Researcher: The target is a Mycoplasmatota protein annotated as dinitrogenase iron-molybdenum cofactor, possibly a single domain of it.

Its sequence is: MLVVAIAVKDNLIAQHFGHCDYFKVYEVENNQIKNDYQIKNPPHQKGALPNFLYQNNINVVITGNLGEMAVNNLVNLGIEAIRGVEGQPEEIIKKYLNNTLESSNVICEEHQNHNH

The starting binder, a nanobody, is: QVQLVESGGGSVQAGGSLRLSCAASGNTLIVRAYGWFRQAPGKEREGVAALHRLLGRTYYADSVKGRFTVSLDNAKNTVYLQMNSLKPEDTALYYCAALDLSKINVTLEPSDYAYWGQGTQVTVSA

Predicted starting complex, target first:
Amino acid sequence: MLVVAIAVKDNLIAQHFGHCDYFKVYEVENNQIKNDYQIKNPPHQKGALPNFLYQNNINVVITGNLGEMAVNNLVNLGIEAIRGVEGQPEEIIKKYLNNTLESSNVICEEHQNHNH
Amino acid sequence: QVQLVESGGGSVQAGGSLRLSCAASGNTLIVRAYGWFRQAPGKEREGVAALHRLLGRTYYADSVKGRFTVSLDNAKNTVYLQMNSLKPEDTALYYCAALDLSKINVTLEPSDYAYWGQGTQVTVSA
């Protein structure tokens, strides 16, 4: 069984992993979704989210933005970390399972900082 | 940076077996998948097999399904390609390659792989 967590904010993939409202969790067998549920984002504690996801048996996490430290922590726990994704959780999970999920590194005006 | 060093190539008669090894070193945490590729003289490089580093999922070209098995020893950071029932058309220079985290999807397309070894020769005689 594959357990996939998508960080959600306002019904869309969260652009900030630590600021999501909840994780939408999909339990997958034979490339089919067998169950889905939500787990509430725990109280903010720096560095706590990777271990929280590990304790919830998460195999894959998908989010919009994810810092390098968090990527390293997730990967060290054996959790596949996918970032740079946009859209609704239901569309994202289907694209992930069909091996068609794409990374969107489009720079938008709201995310414009020093970009050159 | 990731360094890849292949070994285990050689000459074998048709129907024989070989096991290739690929020792990975450097920052292997950035590796999403390892791949095996091959190139025969005068032909384009083609994908043979791939393995997702964390999830263990495997991918094979149709021409090798049921004959080749890719595996990973995480403790040694070593990727293996077990090649059974070898045929003359399997003769090629075999490369180990690594797909970094910039790619979400594991493919057998050489252009998607960022890091490459120098290759090891496999020769299968009739």
């Amino acid at each position: 069984m594959l357990v996939v967590a998508i960080a959600v904010k306002d019904n869309l993939i969260a652009q900030h992993f630590g600021h999501c409202d909840y994780f939408k969790v999909y339990e997958v067998e034979n490339n089919q979704i067998k169950n889905d549920y939500q787990i509430k984002n725990p109280p903010h504690q720096k560095g706590a989210l990777p271990n929280f996801l590990y304790q919830n048996n998460i195999n894959v996490v998908i989010t919009g933005n994810l810092g390098e430290m968090a990527v390293n922590n997730l990967v060290n726990l054996g959790i596949e970390a996918i970032r740079g994704v946009e859209g609704q959780p239901e569309e994202i999970i289907k694209k992930y399972l069909n091996n068609t999920l794409e990374s969107s590194n489009v720079i938008c005006e709201e995310h414009q900082n020093h970009n050159h | 940076q990731v360094q890849l060093v292949e070994s285990g190539g050689g000459s074998v008669q048709a129907g024989g077996s070989l096991r290739l090894s690929c020792a990975a070193s450097g920052n292997t945490l950035i590796v999403r998948a390892y791949g095996w590729f091959r190139q025969a003289p005068g032909k384009e490089r083609e994908g043979v097999a791939a393995l997702h580093r964390l999830l263990g999922r495997t991918y094979y070209a149709d021409s090798v399904k049921g004959r080749f098995t890719v595996s990973l020893d995480n403790a040694k950071n070593t990727v293996y390609l077990q090649m059974n029932s070898l045929k003359p058309e399997d003769t090629a220079l075999y490369y180990c390659a690594a797909l970094d985290l910039s790619k979400i999807n594991v493919t057998l397309e050489p252009s998607d792989y960022a890091y490459w070894g120098q290759g090891t020769q496999v020769t299968v005689s009739a």

Where is the site?

Modeller: It spans the target's helix around Val75, the strand carrying Glu80, and the helix end and loop from Tyr96 to Ser103. Numbering is sequential along each chain, not an antibody scheme. All structures and binding outcomes here are computed predictions, not measurements.

Researcher: Binder Leu29, in CDR1, rests against target Val75. Should I prioritize proline in its place?

Modeller: No particular reason; predicted binding is about unchanged. Proline only grazes Val75, suggesting that close packing there is dispensable. The starting design remains the current lead.

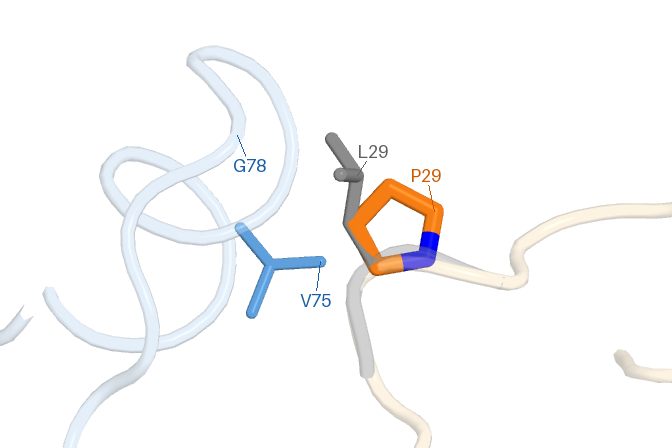
Proline in place of Leu29, near target Val75 and Gly78, with the old side chain gray, the new orange and target residues blue. Only one of the repeated predictions is pictured each time, with dashes for its possible hydrogen bonds; the text follows the consensus of the predictions, so the two can differ.

Researcher: Binder Val106, in CDR3, brushes target Asn99. Summarise the consequence of asparagine in its place.

Modeller: Greatly reduced predicted binding, with no reliable pose. Valine's faint contact doesn't explain so large a loss.

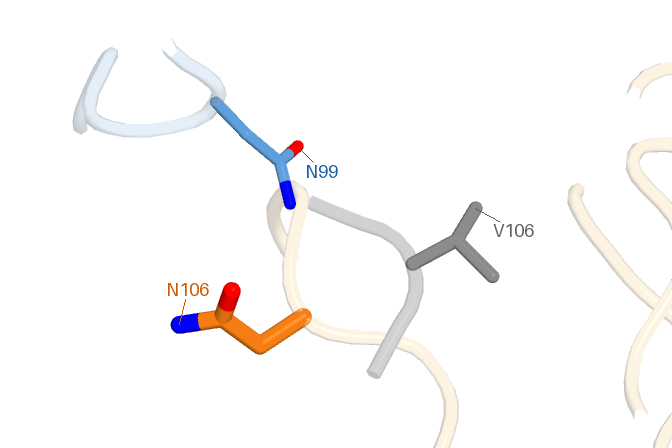
Asparagine in place of Val106, overlaid on the earlier pose beside target Asn99.

Researcher: In CDR2, Leu54 lies against target Val75 and Gly78, while Leu55 skims target Leu2, Asn59, Val60, Glu80 and Tyr96. Do aspartate in place of Leu54 and proline in place of Leu55 make the binder stickier?

Modeller: No, it is predicted to be far less sticky, with no convincing placement. A buried charge or a constrained backbone could be responsible; this design cannot separate them.

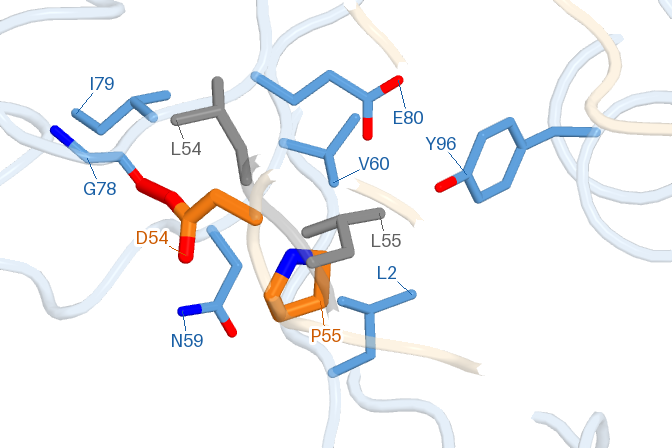
Aspartate and proline in place of Leu54 and Leu55, near target Leu2, Gly78, Glu80 and Tyr96.

Researcher: Asn105, in CDR3, touches target Asn99 and hydrogen-bonds to the target backbone at Asn99 and Leu101. Does leucine in its place compromise recognition?

Modeller: No, predicted recognition improves, making this the current lead. Leucine lies along target Asn99, Thr100, Leu101 and Glu102, and binder Tyr59 now meets Asn99. Broader packing apparently outweighs the lost hydrogen bonds.

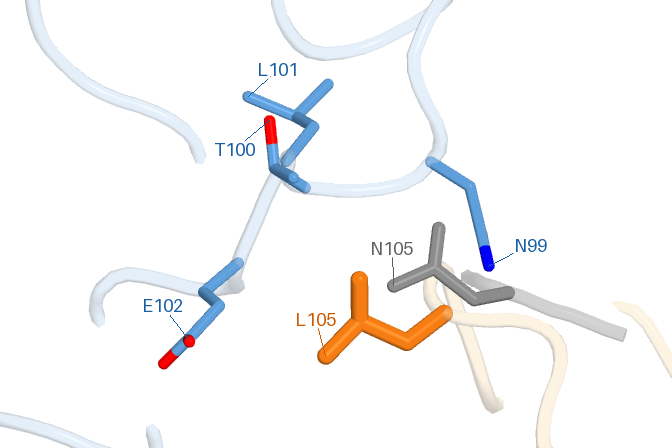
Leucine in place of Asn105, beside target Asn99 through Glu102.

Researcher: Asn27, in CDR1, grazes target Val75, and binder Leu55 now nestles against target Leu2, Tyr96 and Leu97. True or false: aspartate in place of Asn27 with phenylalanine in place of Leu55 strengthens binding.

Modeller: False; predicted binding weakens. The pose changes, with aspartate making no stable contact and phenylalanine meeting target Val75, Gly78, Ile79 and Glu80. The ring may fit leucine's niche poorly, though neither mutation is isolated.

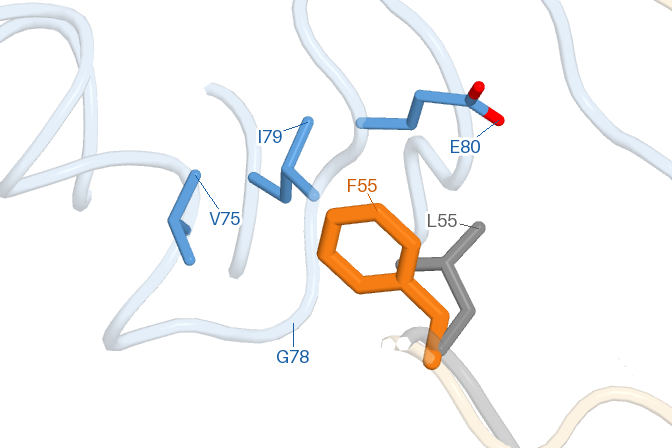
Phenylalanine in place of Leu55, in the new pose near target Val75 and Gly78 through Glu80.

Researcher: Binder Leu54 now contacts target Leu2 and Glu80. Is binding lower or higher with isoleucine in its place?

Modeller: Lower, by prediction. Isoleucine meets target Gly78, Ile79 and Glu80 but loses Leu2. Both side chains are hydrophobic, so shape probably matters.

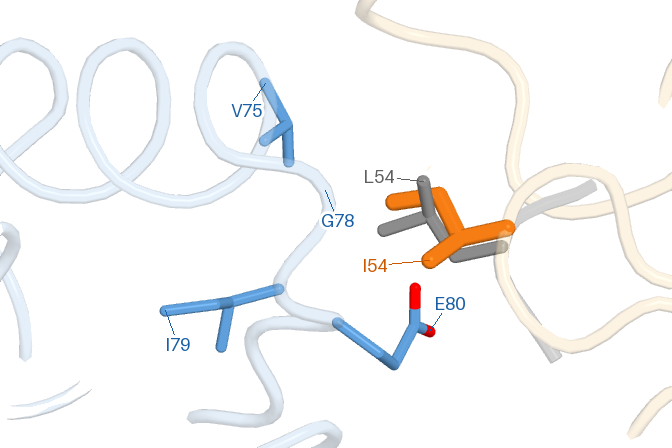
Isoleucine in place of Leu54, near target Gly78, Ile79 and Glu80.

Researcher: Arg57, in CDR2, hydrogen-bonds to the backbone of target Leu97. Should I prioritize aspartate in its place?

Modeller: No, deprioritize it; predicted binding falls steeply and the pose becomes uncertain. Short, negative aspartate cannot donate that hydrogen bond, which likely contributes.

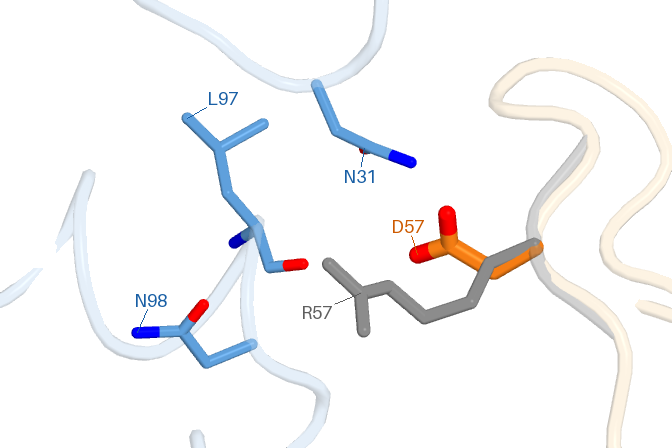
Aspartate in place of Arg57, overlaid on the earlier pose near target Asn31, Leu97 and Asn98.

Researcher: In CDR1, Ile30 brushes target Val75. Binder Arg32 touches target Glu80 and Ile82, forming a salt bridge with Glu80 and a hydrogen bond to Ala81's backbone. Summarise the effect of lysine in place of Ile30 with tyrosine in place of Arg32.

Modeller: Essentially unaltered predicted binding, so neither is kept. Lysine hydrogen-bonds to target Asn72 and leans on Val75, tyrosine meets target Glu80 and Tyr96, and CDR3 contacts rearrange. The gains may offset arginine's lost bonds.

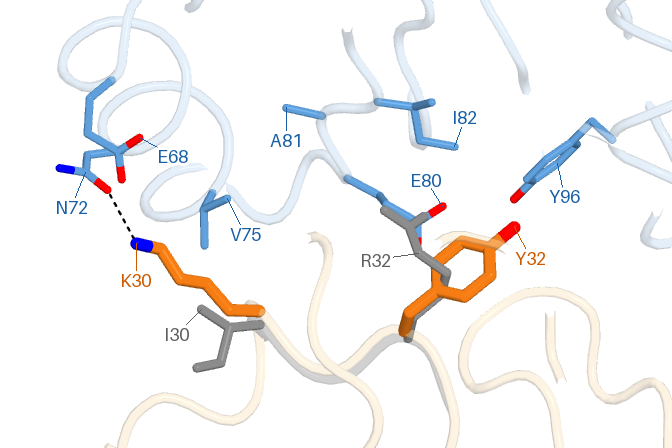
Lysine and tyrosine in place of Ile30 and Arg32, near target Asn72, Val75, Glu80 and Tyr96.

Researcher: His52, in CDR2, skims target Glu80 and Tyr96; Tyr113, in CDR3, makes no lasting contact. Do phenylalanine in place of His52 and tryptophan in place of Tyr113 make the binder stickier?

Modeller: Yes, stickier as modelled, and both enter the current lead. Phenylalanine meets target Asn99, which binder Leu105 releases, while tryptophan makes no stable contact. That suggests position 52 matters, without isolating it.

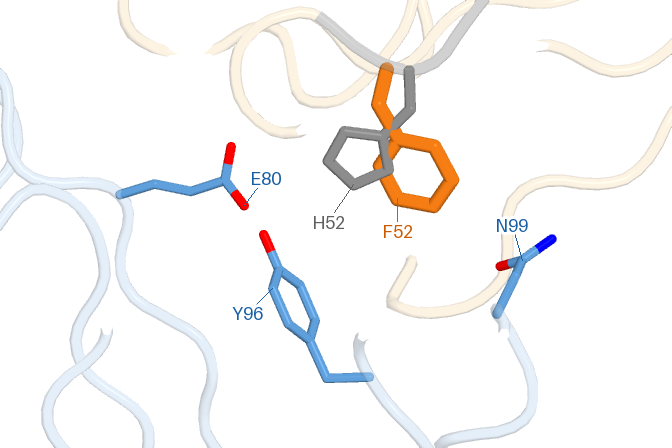
Phenylalanine in place of His52, near target Glu80, Tyr96 and Asn99.

Researcher: Binder Arg32 still holds target Glu80 and the Ala81 backbone. Does lysine in its place compromise recognition?

Modeller: Yes, predicted recognition is severely compromised. The salt bridge survives, but the backbone bond goes and the pose shifts, separating binder Leu29 from target Val75 and rearranging CDR2 contacts. Charge alone seems insufficient. The earlier tyrosine design also lacks that bond, but may compensate through its added contacts.

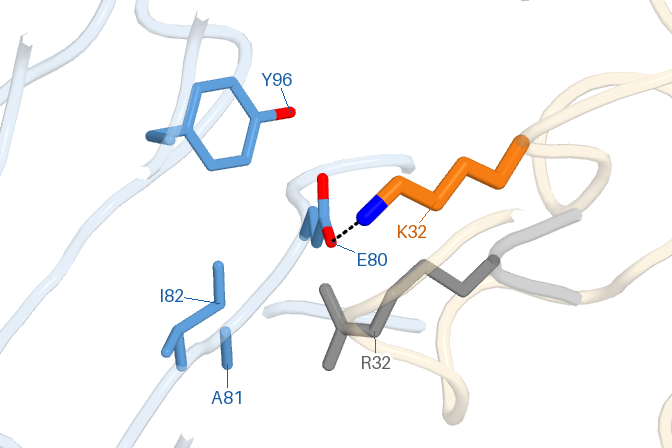
Lysine in place of Arg32, near target Glu80, Ala81 and Ile82.

Researcher: Binder Leu54 rests on target Glu80 in the current lead. True or false: aspartate in its place, alone, strengthens binding.

Modeller: False; predicted binding gets much weaker, with no dependable pose. Aspartate probably sacrifices packing and repels Glu80.

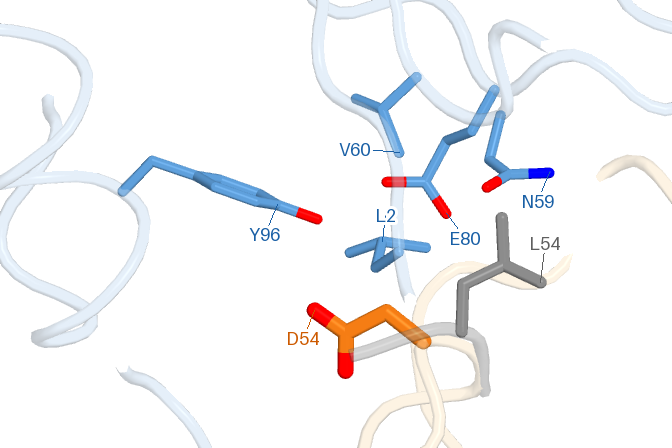
Aspartate in place of Leu54, overlaid on the earlier pose near target Leu2 and Glu80.

Researcher: Ser111, in CDR3, has no consistent target contact. Is binding lower or higher with alanine in its place?

Modeller: Neither; the prediction is essentially the same. Alanine doesn't engage the target either, presumably the reason, and serine stays.

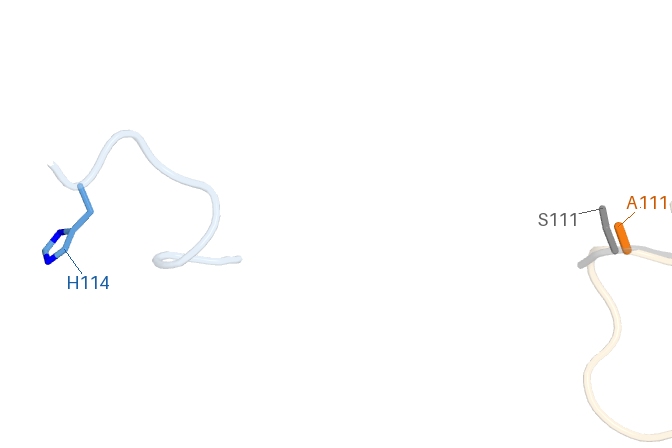
Alanine in place of Ser111, with target His114.

Researcher: Binder Leu54 contacts target Glu80, and binder Val106 now hydrogen-bonds through its backbone to target Asn99. Should I prioritize asparagine in place of both?

Modeller: No, deprioritize it; predicted binding falls sharply and no clear pose emerges. Asparagine at 106 is damaging alone in the starting design and could account for this, leaving its effect at 54 unknown.

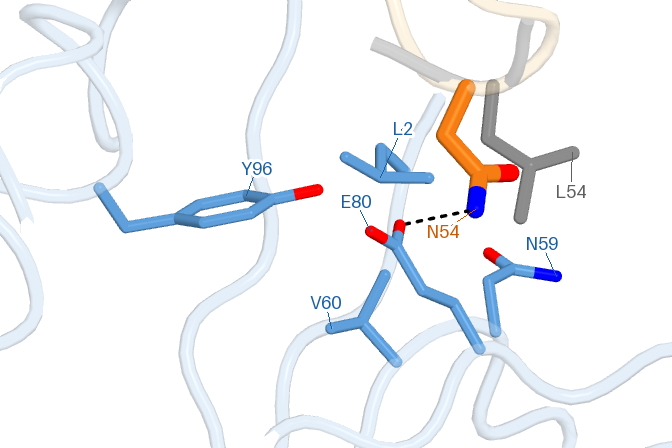
Asparagine in place of Leu54, near target Leu2, Glu80 and Tyr96.

Researcher: Binder Leu29 and Val106 still meet target Val75 and Asn99, respectively. Summarise the effect of proline in place of Leu29 with histidine in place of Val106.

Modeller: Greatly reduced predicted binding, without a trustworthy pose. Since the starting design tolerates that proline, histidine is the likelier cause. Valine may help shape the loop for its backbone bond.

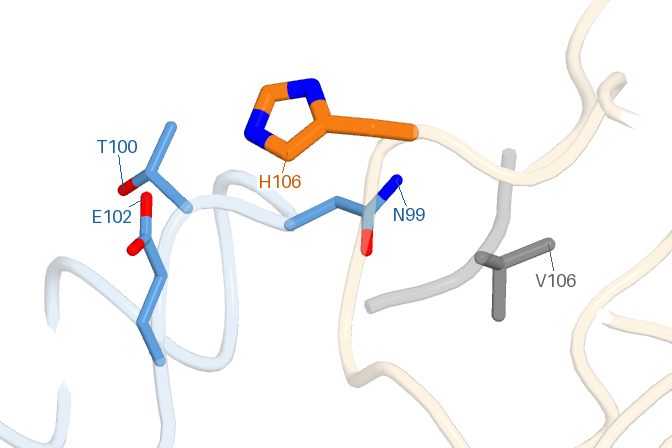
Histidine in place of Val106, overlaid on the earlier pose near target Asn99, Thr100 and Glu102.

Researcher: Binder Phe52 sits against target Asn99. Does serine in its place make the binder stickier?

Modeller: No, less sticky by prediction. Serine makes no lasting contact, probably being too short, although binder Arg57 and Leu105 pick up target Asn98 and Asn99, respectively.

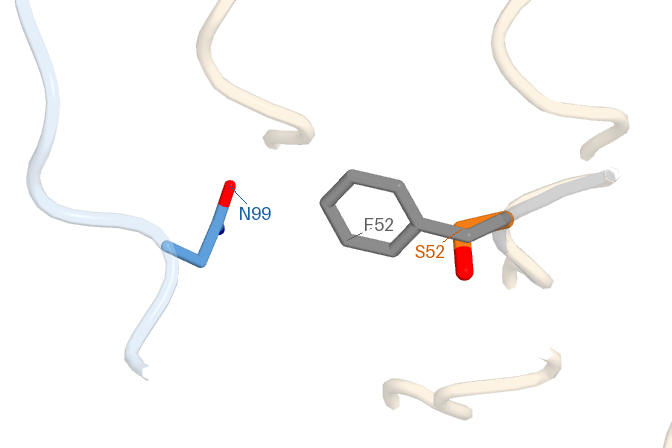
Serine in place of Phe52, with target Asn99.

Researcher: Does arginine in place of Phe52, that same neighbour of target Asn99, compromise recognition?

Modeller: No, predicted recognition improves, and this becomes the current lead. Arginine forms a salt bridge with target Glu80 and lies against target Tyr96. Binder Leu105 regains Asn99, while binder Arg32 and Leu101 lose their packing against Glu80. Reach combined with complementary charge is the likely advantage.

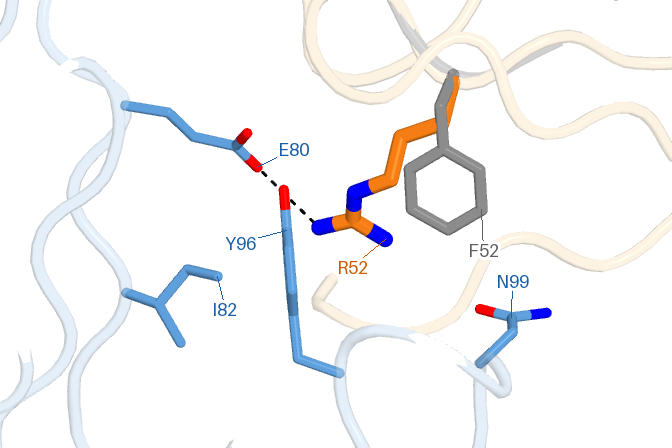
Arginine in place of Phe52, near target Glu80, Ile82, Tyr96 and Asn99.

Researcher: Which design is best overall?

Modeller: The one with leucine in place of Asn105, arginine in place of His52 and tryptophan in place of Tyr113. Its predicted binding is far better than the start's, and its interface is confidently modelled.

Its sequence is: QVQLVESGGGSVQAGGSLRLSCAASGNTLIVRAYGWFRQAPGKEREGVAALRRLLGRTYYADSVKGRFTVSLDNAKNTVYLQMNSLKPEDTALYYCAALDLSKILVTLEPSDWAYWGQGTQVTVSA

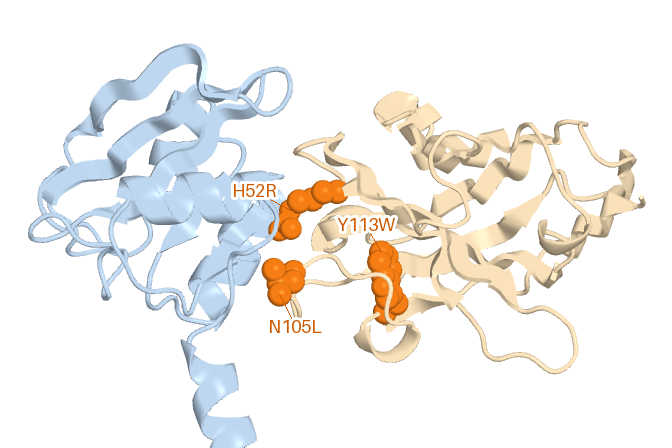
The final complex, with the target pale blue, the binder pale orange and side chains that differ from the start as orange spheres.

Researcher: What does this target want from a binder?

Modeller: The predictions favor arginines at binder positions 32 and 52, both pairing with target Glu80, and at 57, reaching the backbone of target Leu97. They favor leucines at 54, against Glu80, and at 105, along the target loop from Asn99 to Glu102, followed by valine at 106. Binder Leu55 covers target Leu2 and Leu97, and binder Ile104 meets target Ile82, Leu101 and Ser103, though neither's contribution is isolated, nor is that of binder Trp113. Positions 29 and 111 appear more forgiving.

The predictions argue against aspartate at 54 or 57, serine at 52, and asparagine or probably histidine at 106. Even conservative mutations, lysine at 32 or isoleucine at 54, weaken modelled binding, suggesting that this site needs the right geometry as well as the right charge.